Student: The target is a protein from Streptococcus suis in the 5'-nucleotidase and cyclic phosphodiesterase family, perhaps only one domain of it. The binder is a nanobody, numbered straight along its chain.
Target sequence: MDYTDISILHTNDMHSYMENFPKKAQLIANIRDGNEKKGIPTFVFDSGDLFSGNIFFNMYRGVKEIELMNQIGCQAMTLGNHEFDHGDELLSRLDDYAQFPIVSSNLSYQDVEAADELVPLEDVLEFDMSGKSLYVLGLTTLEPRRLLRRQTRCFLKIHDKLYDDWWTRL
Starting nanobody: EVQLVESGGGLVQPGGSLRLSCAASGYTFSTSREGWYRQAPGKGREFVAAIYPVGTALYADSVKGRFTISRDNSKNTVYLQMNSLRAEDTAVYYCAAKEPGASGFQYWGQGTQVTVSS

Folding the sequences together gives this model.
């Protein structure tokens, strides 16, 4: 068997806009069920910017967005700019409520205390596909450097160039 | 009352295998993150593996490729299959669990001893 079919479903840039979530959830469920019958592995990922400062976020403080991602069976999420808009508090809630890991291949916390208190950042995730491996990396955009320098203990590690706080080296 | 009860530890020669089990009760297992930690004499507790409710598994670098974590929600049980064991794997292994909303692993077992020695 030289090839293995897989299906990758992803969401991105939801910005706490959940009006279409029931339709997205039903579509994902239908595709997953159909693929299961065909023996095709299905993976569900989110590319970040799940949160925004809209009325929905202000009401639920990110928890409801995370719970909805749990309901669709999200298997990994990477961080976008808006995951840092509310500092350490939102990152803590991600770890508290997410039923999936966070992958960020270019972001590291400044110290061990932050790493113990905030959502773990996985450098790479591996998924088994009947003897083959799918490796998933997550890249956080360079824009968070403005948002991070005042409110978080994170820095972004950029290949070959990052040895300082991320907002000074992006 | 929450209980996590580990079993399956023992003495094994280098290169051998063991399968640890952790039977859970008193919390909602199917939505909780489950994990294994270990502690060797005179050292701090060390992360080994975790498995999310969605099934995604994470491993410490020192055990990748040798250990496999799995869960059976119908039995409220998490497993650790340990292959290619080395002397450095000798430790007490602890099962741990984290419910949604908790700020970290909140439930811990009493541990099971794994000894790898010729």
């Amino acid at each position: 068997m030289d090839y293995t079919d897989i299906s990758i479903l992803h969401t991105n840039d939801m910005h706490s806009y959940m009006e279409n979530f029931p339709k997205k959830a039903q579509l994902i469920a239908n595709i997953r069920d159909g693929n299961e019958k065909k023996g095709i592995p299905t993976f569900v990922f989110d590319s970040g910017d799940l949160f925004s400062g809209n009325i929905f976020f202000n009401m639920y403080r990110g928890v409801k967005e995370i719970e909805l991602m749990n309901q669709i069976g999200c298997q990994a999420m990477t961080l976008g700019n808006h995951e840092f808009d509310h500092g350490d508090e939102l990152l803590s809630r991600l770890d508290d409520y997410a039923q999936f890991p966070i992958v960020s291949s270019n972001l590291s916390y400044q110290d061990v205390e932050a790493a113990d208190e905030l959502v773990p950042l996985e450098d790479v995730l591996e998924f088994d596909m009947s003897g083959k491996s799918l490796y998933v990396l997550g890249l956080t955009t360079l824009e968070p450097r403005r948002l991070l320098r005042r409110q978080t203990r994170c820095f972004l590690k950029i290949h070959d160039k990052l040895y300082d706080d991320w907002w000074t080296r992006l | 009352e929450v209980q996590l009860v580990e079993s399956g530890g023992g003495l094994v020669q280098p290169g051998g295998s063991l399968r640890l089990s952790c039977a859970a009760s008193g919390y909602t297992f199917s939505t909780s993150r489950e994990g294994w930690y270990r502690q060797a004499p005179g050292k701090g507790r060390e992360f080994v593996a975790a498995i999310y409710p969605v099934g995604t598994a994470l491993y410490a670098d020192s055990v990748k490729g040798r250990f496999t974590i799995s869960r059976d929600n119908s039995k409220n049980t998490v497993y650790l299959q340990m292959n290619s064991l080395r002397a450095e794997d000798t430790a007490v292994y602890y099962c741990a669990a984290k419910e949604p909303g908790a700020s970290g692993f909140q439930y811990w077992g009493q541990g099971t001893q794994v000894t790898v020695s010729s």
How does this starting design sit?

Tutor: The structures and binding effects discussed here are computed, not measured. In the model, CDR2 and CDR3 do most of the work. In CDR2, Y52 lies on the target's Q99, F100 and P101, P53 on Q99, and V54 on G73, Q75 and F100. The T56 side chain bonds to the backbone of Q75 and touches P101 and F127, while L58 rests on P101 and E122. In CDR1, R33 forms a salt bridge with D95 and also bonds to its backbone. In CDR3, the K98 side chain reaches the backbone of D95 and D96, and G101 pairs with D96, backbone to backbone.

Student: The first variant has Y to F at position 52 and G to D at position 101. So Y52 loses its hydroxyl, and G101, beside the target's D96, gains an acidic side chain. What happens?

Tutor: It ranks worse, so the parent stays. F52 keeps the contacts of Y52. D101 keeps the backbone bond and adds contact with Y97, but its negative charge sits close to that of D96, and R33 loses its bond to the D95 backbone. Charge repulsion is a plausible reason, though the changes are not separated.

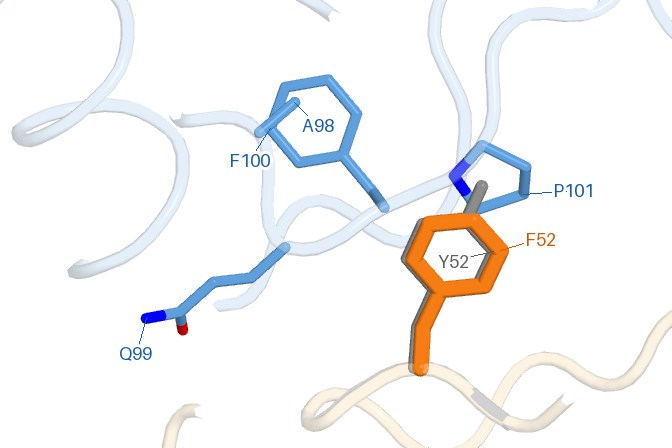
Close-up of Y52F, with the old side chain gray, the new one orange, and target residues A98, Q99, F100 and P101 blue. In every panel, a dashed line is a polar contact in that particular model; the text counts only contacts that most of the models share.

Student: Next, L to G at position 58 and K to I at position 98. L58 covers P101 and E122, and K98 holds the backbone of D95 and D96. Can the design spare them?

Tutor: By the model, this variant is far less likely to bind, and the parent is kept. Neither new residue gets a reliable placement, so there are no contacts to read. Both changes probably remove something useful: G58 has no side chain to cover the target, and I98 cannot hydrogen-bond through its side chain.

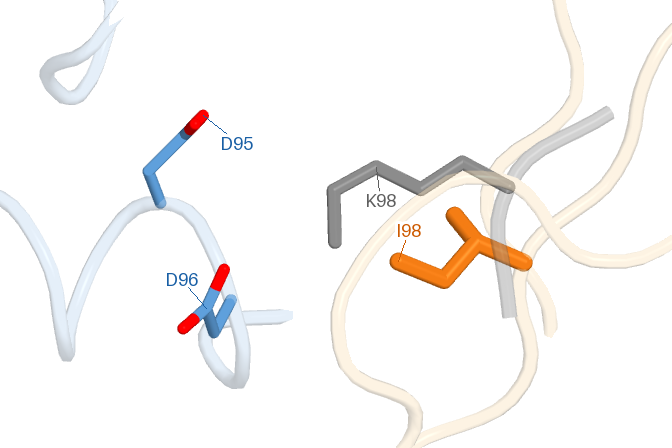
Close-up of K98I beside target residues D95 and D96.

Student: What about K to H at position 98 with A to R at position 102? K98 bonds to the D95 and D96 backbone, while A102 is only at the edge of contact with D96.

Tutor: The prediction hardly moves, and the parent is retained. H98 rests against D96 without the hydrogen bonds of K98, and R102 stays at the edge, as A102 did. An added positive charge near D96 might offset what H98 loses, but the contacts don't settle it.

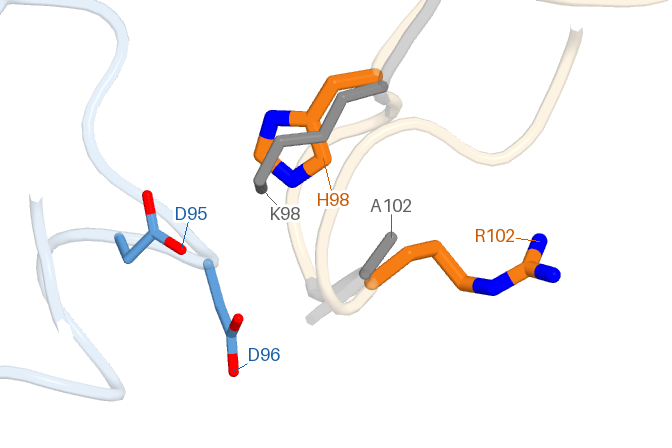
Close-up of K98H and A102R beside target residues D95 and D96.

Student: Now T to K at position 31, in CDR1, and P to Y at position 100, in CDR3. T31 just grazes Q99, and P100 has only slight contact with D96, Y97 and Q99.

Tutor: This variant comes out ahead in the prediction and becomes the parent, with both changes carried forward. Y100 hydrogen-bonds to the target's E67 and lies against Y97 and Q99, while K31 still only grazes Q99. V54 gains a backbone bond with Q99, and L58 lets go of P101. The new contacts point to Y100, which is both aromatic and polar, but K31 is not ruled out as a contributor.

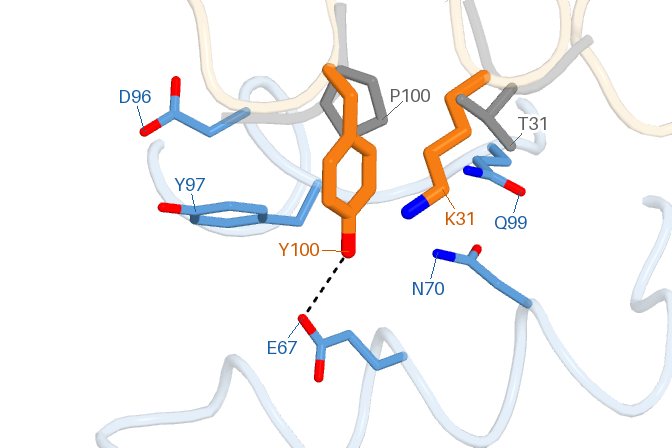
Close-up of P100Y and T31K with target residues E67, N70, D96, Y97 and Q99.

Student: On that parent, A to T at position 57 and A to S at position 102. A57 touches nothing steadily, and A102 is marginal, near D95 and D96. Do such small changes register?

Tutor: They do: there is a predicted gain, and both changes join the parent. Yet T57 only grazes E126, and S102 stays as marginal as A102 was. The contacts don't explain the gain, or say which change brings it.

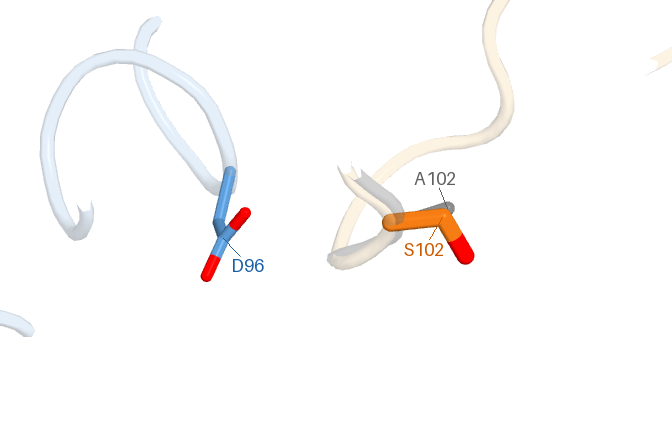
Close-up of A102S beside target residue D96.

Student: Then R to S at position 33 and Y to H at position 52. R33 has its salt bridge with D95, and Y52 its place on Q99, F100 and P101.

Tutor: The predicted loss is large, and the parent stands. H52 keeps the contacts of Y52, but S33 has no steady contact. S103 picks up a hydrogen bond to D95, which doesn't rescue the ranking. Losing the positive charge opposite D95 is the likelier reason.

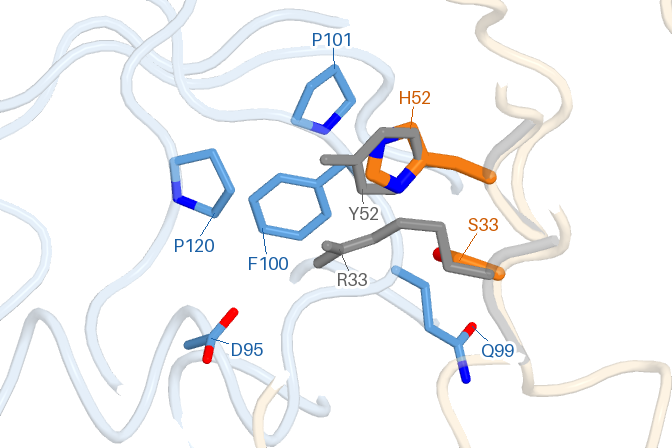
Close-up of Y52H and R33S with target residues D95, Q99, F100, P101 and P120.

Student: Suppose position 33 goes from R to I and position 100 from Y to S. R33 is paired with D95, and Y100 is bonded to E67 and lies on Y97 and Q99.

Tutor: This variant ranks worse, and the parent is unchanged. I33 settles on Q99 and bonds to it through its own backbone, but the salt bridge is gone. S100 reaches the Y97 backbone and touches Q99, without the bond to E67. V54 and K98 also lose contacts. S100 is probably too small to replace the tyrosine, though I33 may share the blame.

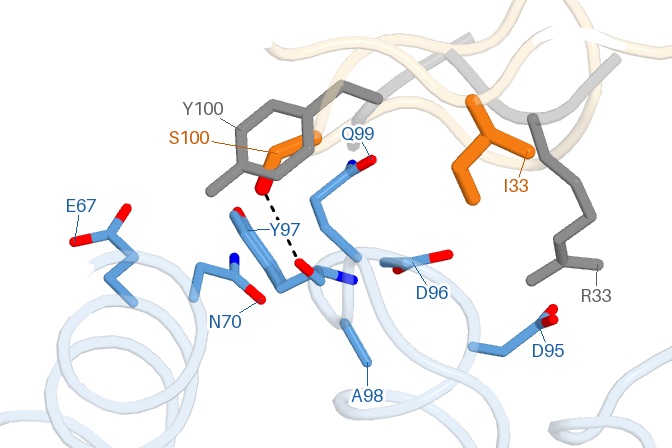
Close-up of Y100S and R33I with target residues E67, N70, D95, D96, Y97, A98 and Q99.

Student: Next, R to W at position 33, which gives up the charge facing D95, and K to R at position 98, where K98 holds the D95 and D96 backbone.

Tutor: The variant falls far behind in the prediction, so the parent remains. R98 does form a salt bridge with D95, but it gives up the backbone bonds of K98, and W33 finds no steady contact. A bulky, uncharged ring seems a poor substitute for arginine near D95.

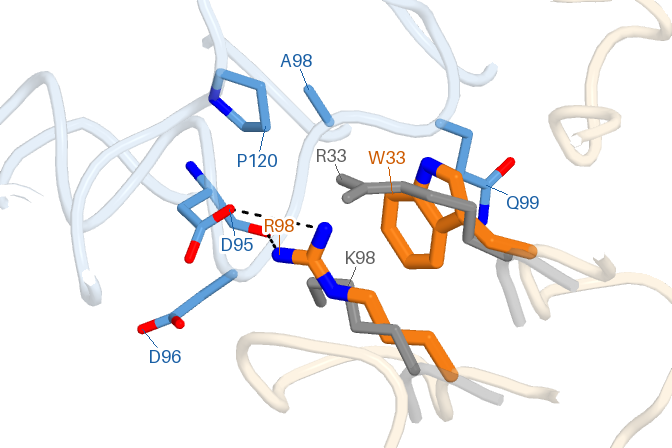
Close-up of K98R and R33W with target residues D95, D96, A98, Q99 and P120.

Student: Now two residues at the edge: T to V at position 57, which grazes E126, and G to H at position 104, which grazes D95.

Tutor: It ranks level with the parent, which is kept. V57 and H104 touch no more than the old residues did. Oddly, the R33 salt bridge is missing from this model without a clear penalty, so that one contact may not be the whole story at position 33.

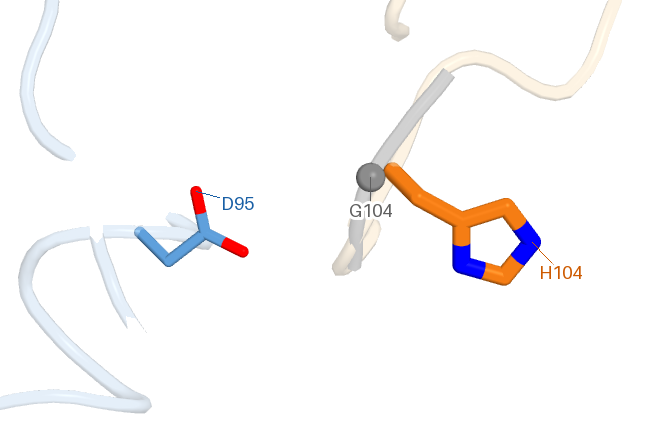
Close-up of G104H beside target residue D95.

Student: Try R to Y at position 33, where R33 pairs with D95, and G to E at position 101, where G101 pairs with the D96 backbone.

Tutor: The model makes this variant much less likely to bind, and the parent holds. Y33 has no steady contact. E101 keeps the backbone bond and touches Y97, but K98 loses its hold on the D96 backbone. Swapping a positive charge for a neutral ring, and adding a negative one, probably suits this acidic patch badly.

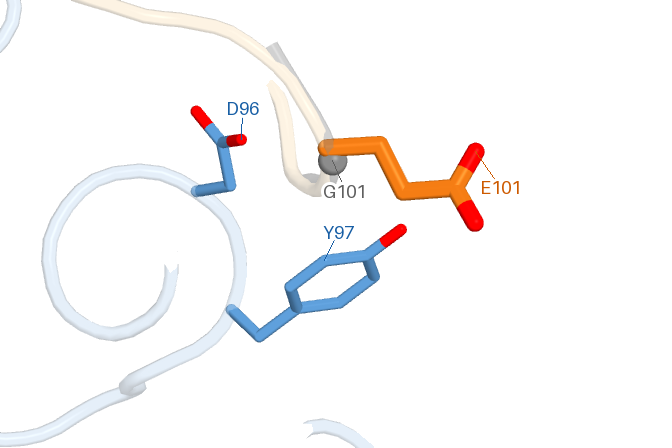
Close-up of G101E with target residues D96 and Y97.

Student: Y to V at position 52 and Y to L at position 100 would remove both tyrosines, the one on Q99, F100 and P101 and the one bonded to E67. Is greasy enough?

Tutor: Affinity is expected to be strongly reduced, and the parent stays. The model places neither V52 nor L100 with confidence. Neither has a ring or a hydroxyl, which may be why, but the pair can't be split.

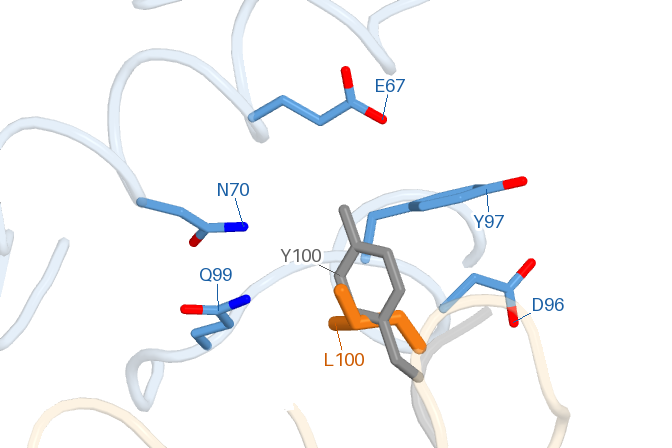
Close-up of Y100L with target residues E67, N70, D96, Y97 and Q99.

Student: P to I at position 53, where P53 rests on Q99, and G to T at position 101, where G101 bonds to the D96 backbone?

Tutor: That brings a large predicted loss, with the parent kept. Neither new residue is placed reliably, so the contacts give no explanation. T101 is bulkier than glycine and may crowd the space near D96, but that is only a guess.

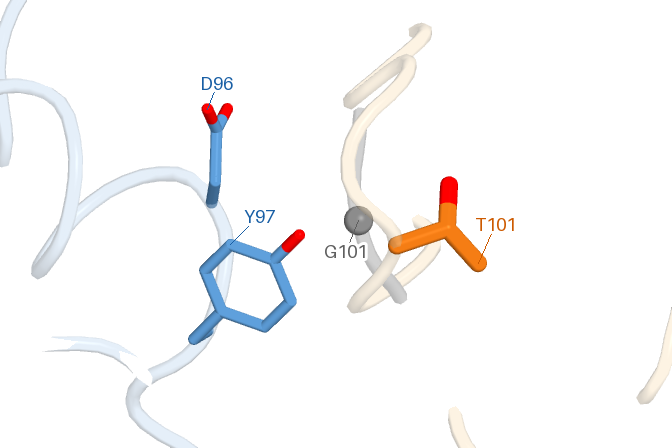
Close-up of G101T with target residues D96 and Y97.

Student: P to A at position 53, then, on Q99, with Y to E at position 100, near the target's E67.

Tutor: It ranks worse, and the parent is unchanged. A53 still touches Q99. E100 bonds to N70 and touches Y97, but its charge sits near the like charge of E67, a probable reason for the drop. V54 loses contacts, while K31 and L58 gain some.

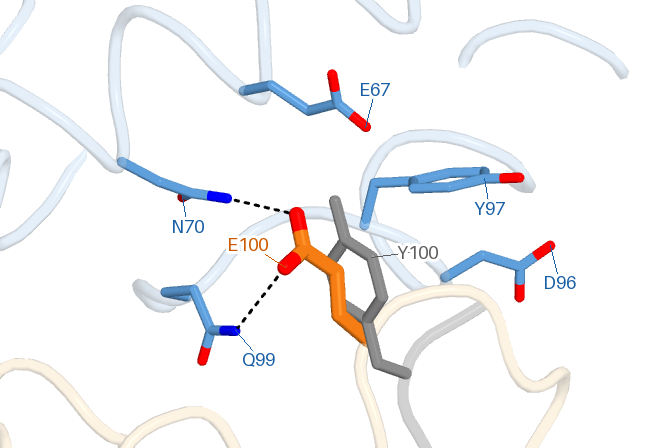
Close-up of Y100E with target residues E67, N70, D96, Y97 and Q99.

Student: What if R33 becomes K, keeping the positive charge near D95, while K98, bonded to the D95 and D96 backbone, becomes L?

Tutor: That comes out behind in the prediction, so the parent stays. K33 makes no steady contact despite its charge, and L98 only grazes D95. S103 gains a bond to D96 through its backbone. L98 cannot replace the polar hold of K98, which probably matters here.

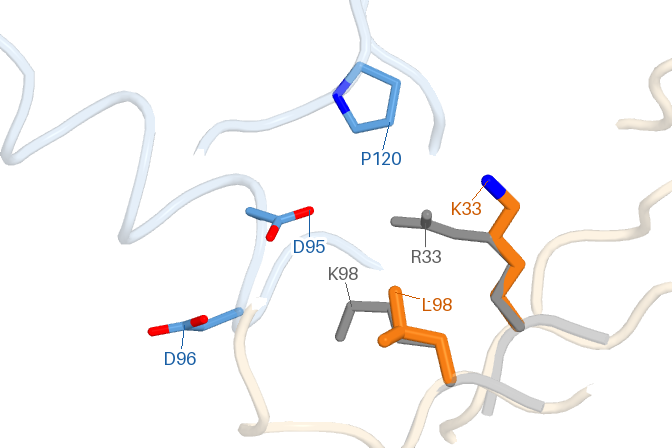
Close-up of K98L and R33K with target residues D95, D96 and P120.

Student: P to Q at position 53, on Q99, and G to L at position 104, grazing D95?

Tutor: This variant is less likely to bind, by the model, and the parent is retained. Q53 stays on Q99, while L104 has no steady contact. K98 swaps its backbone bonds for a salt bridge with D95. Greasy L104 may sit poorly near that acid, but the cause is unclear.

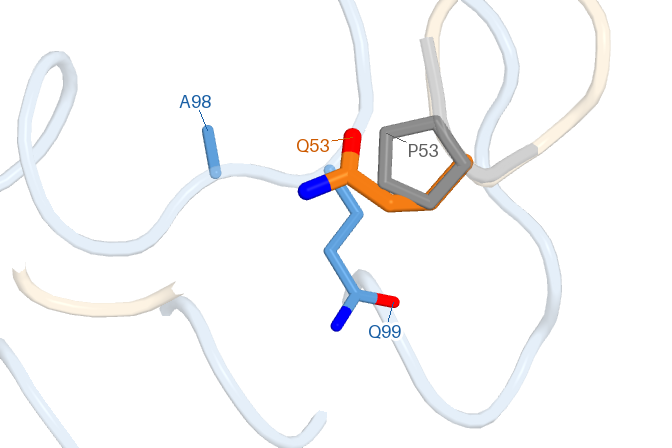
Close-up of P53Q with target residues A98 and Q99.

Student: And Y to W at position 52, on Q99, F100 and P101, with Y to S at position 100, which bonds to E67?

Tutor: The variant ranks worse, and the parent stands. W52 covers the same three residues as Y52. S100 has only marginal contact with D96 and Y97, and the bond to E67 is lost, so the missing tyrosine at position 100 is the likelier reason.

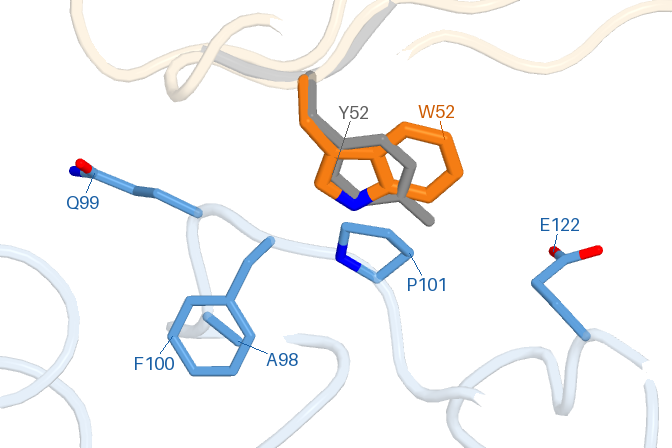
Close-up of Y52W with target residues A98, Q99, F100, P101 and E122.

Student: So which design finishes on top?

Tutor: The parent carrying T31K, A57T, P100Y and A102S, which ranks far better than the start. The model's confidence in its interface is only moderate.
Final nanobody: EVQLVESGGGLVQPGGSLRLSCAASGYTFSKSREGWYRQAPGKGREFVAAIYPVGTTLYADSVKGRFTISRDNSKNTVYLQMNSLRAEDTAVYYCAAKEYGSSGFQYWGQGTQVTVSS

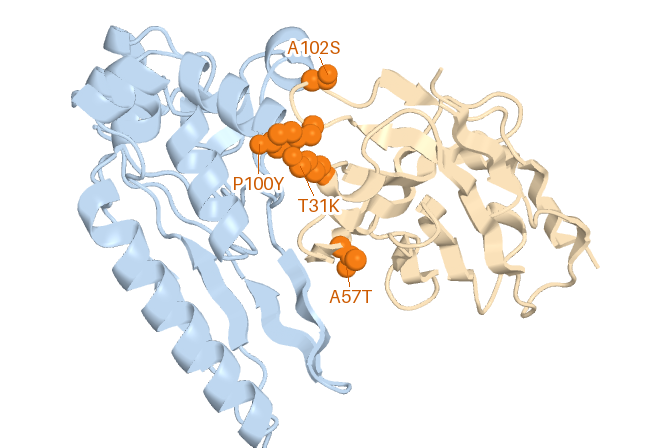
The whole final complex, target pale blue and binder pale orange, with the side chains that differ from the start as orange spheres.

Student: What does this target want from a binder?

Tutor: The predictions favor a binder that matches an acidic patch and the neighboring stretch of Q99, F100 and P101. Near D95, they favor arginine at position 33: S, I, W, Y and K all rank behind, though each comes with a second change. At position 98, a side chain that can hydrogen-bond to the D95 and D96 backbone looks best. Lysine does this; H98 roughly holds level in the early parent, while I, L and R appear only in losing pairs.

Position 100 favors tyrosine, which reaches E67, Y97 and Q99. S, L and E all fall behind in paired changes, so small, purely greasy or acidic side chains look poor there. Position 101 favors glycine; D, E and T all sit in losing variants, and acids near D96 are best avoided.

Against Q99, F100 and P101, position 52 favors tyrosine. F, H and W keep its contacts but are never tested alone, so their own cost is unknown. Proline at position 53 is likewise the safe choice, and L58 is worth keeping, on thinner evidence. V54 and T56 are never changed, so their value rests on contacts alone. At the rim, positions 57, 102 and 104 tolerate some changes, and T57 with S102 brings a predicted gain that the contacts don't explain.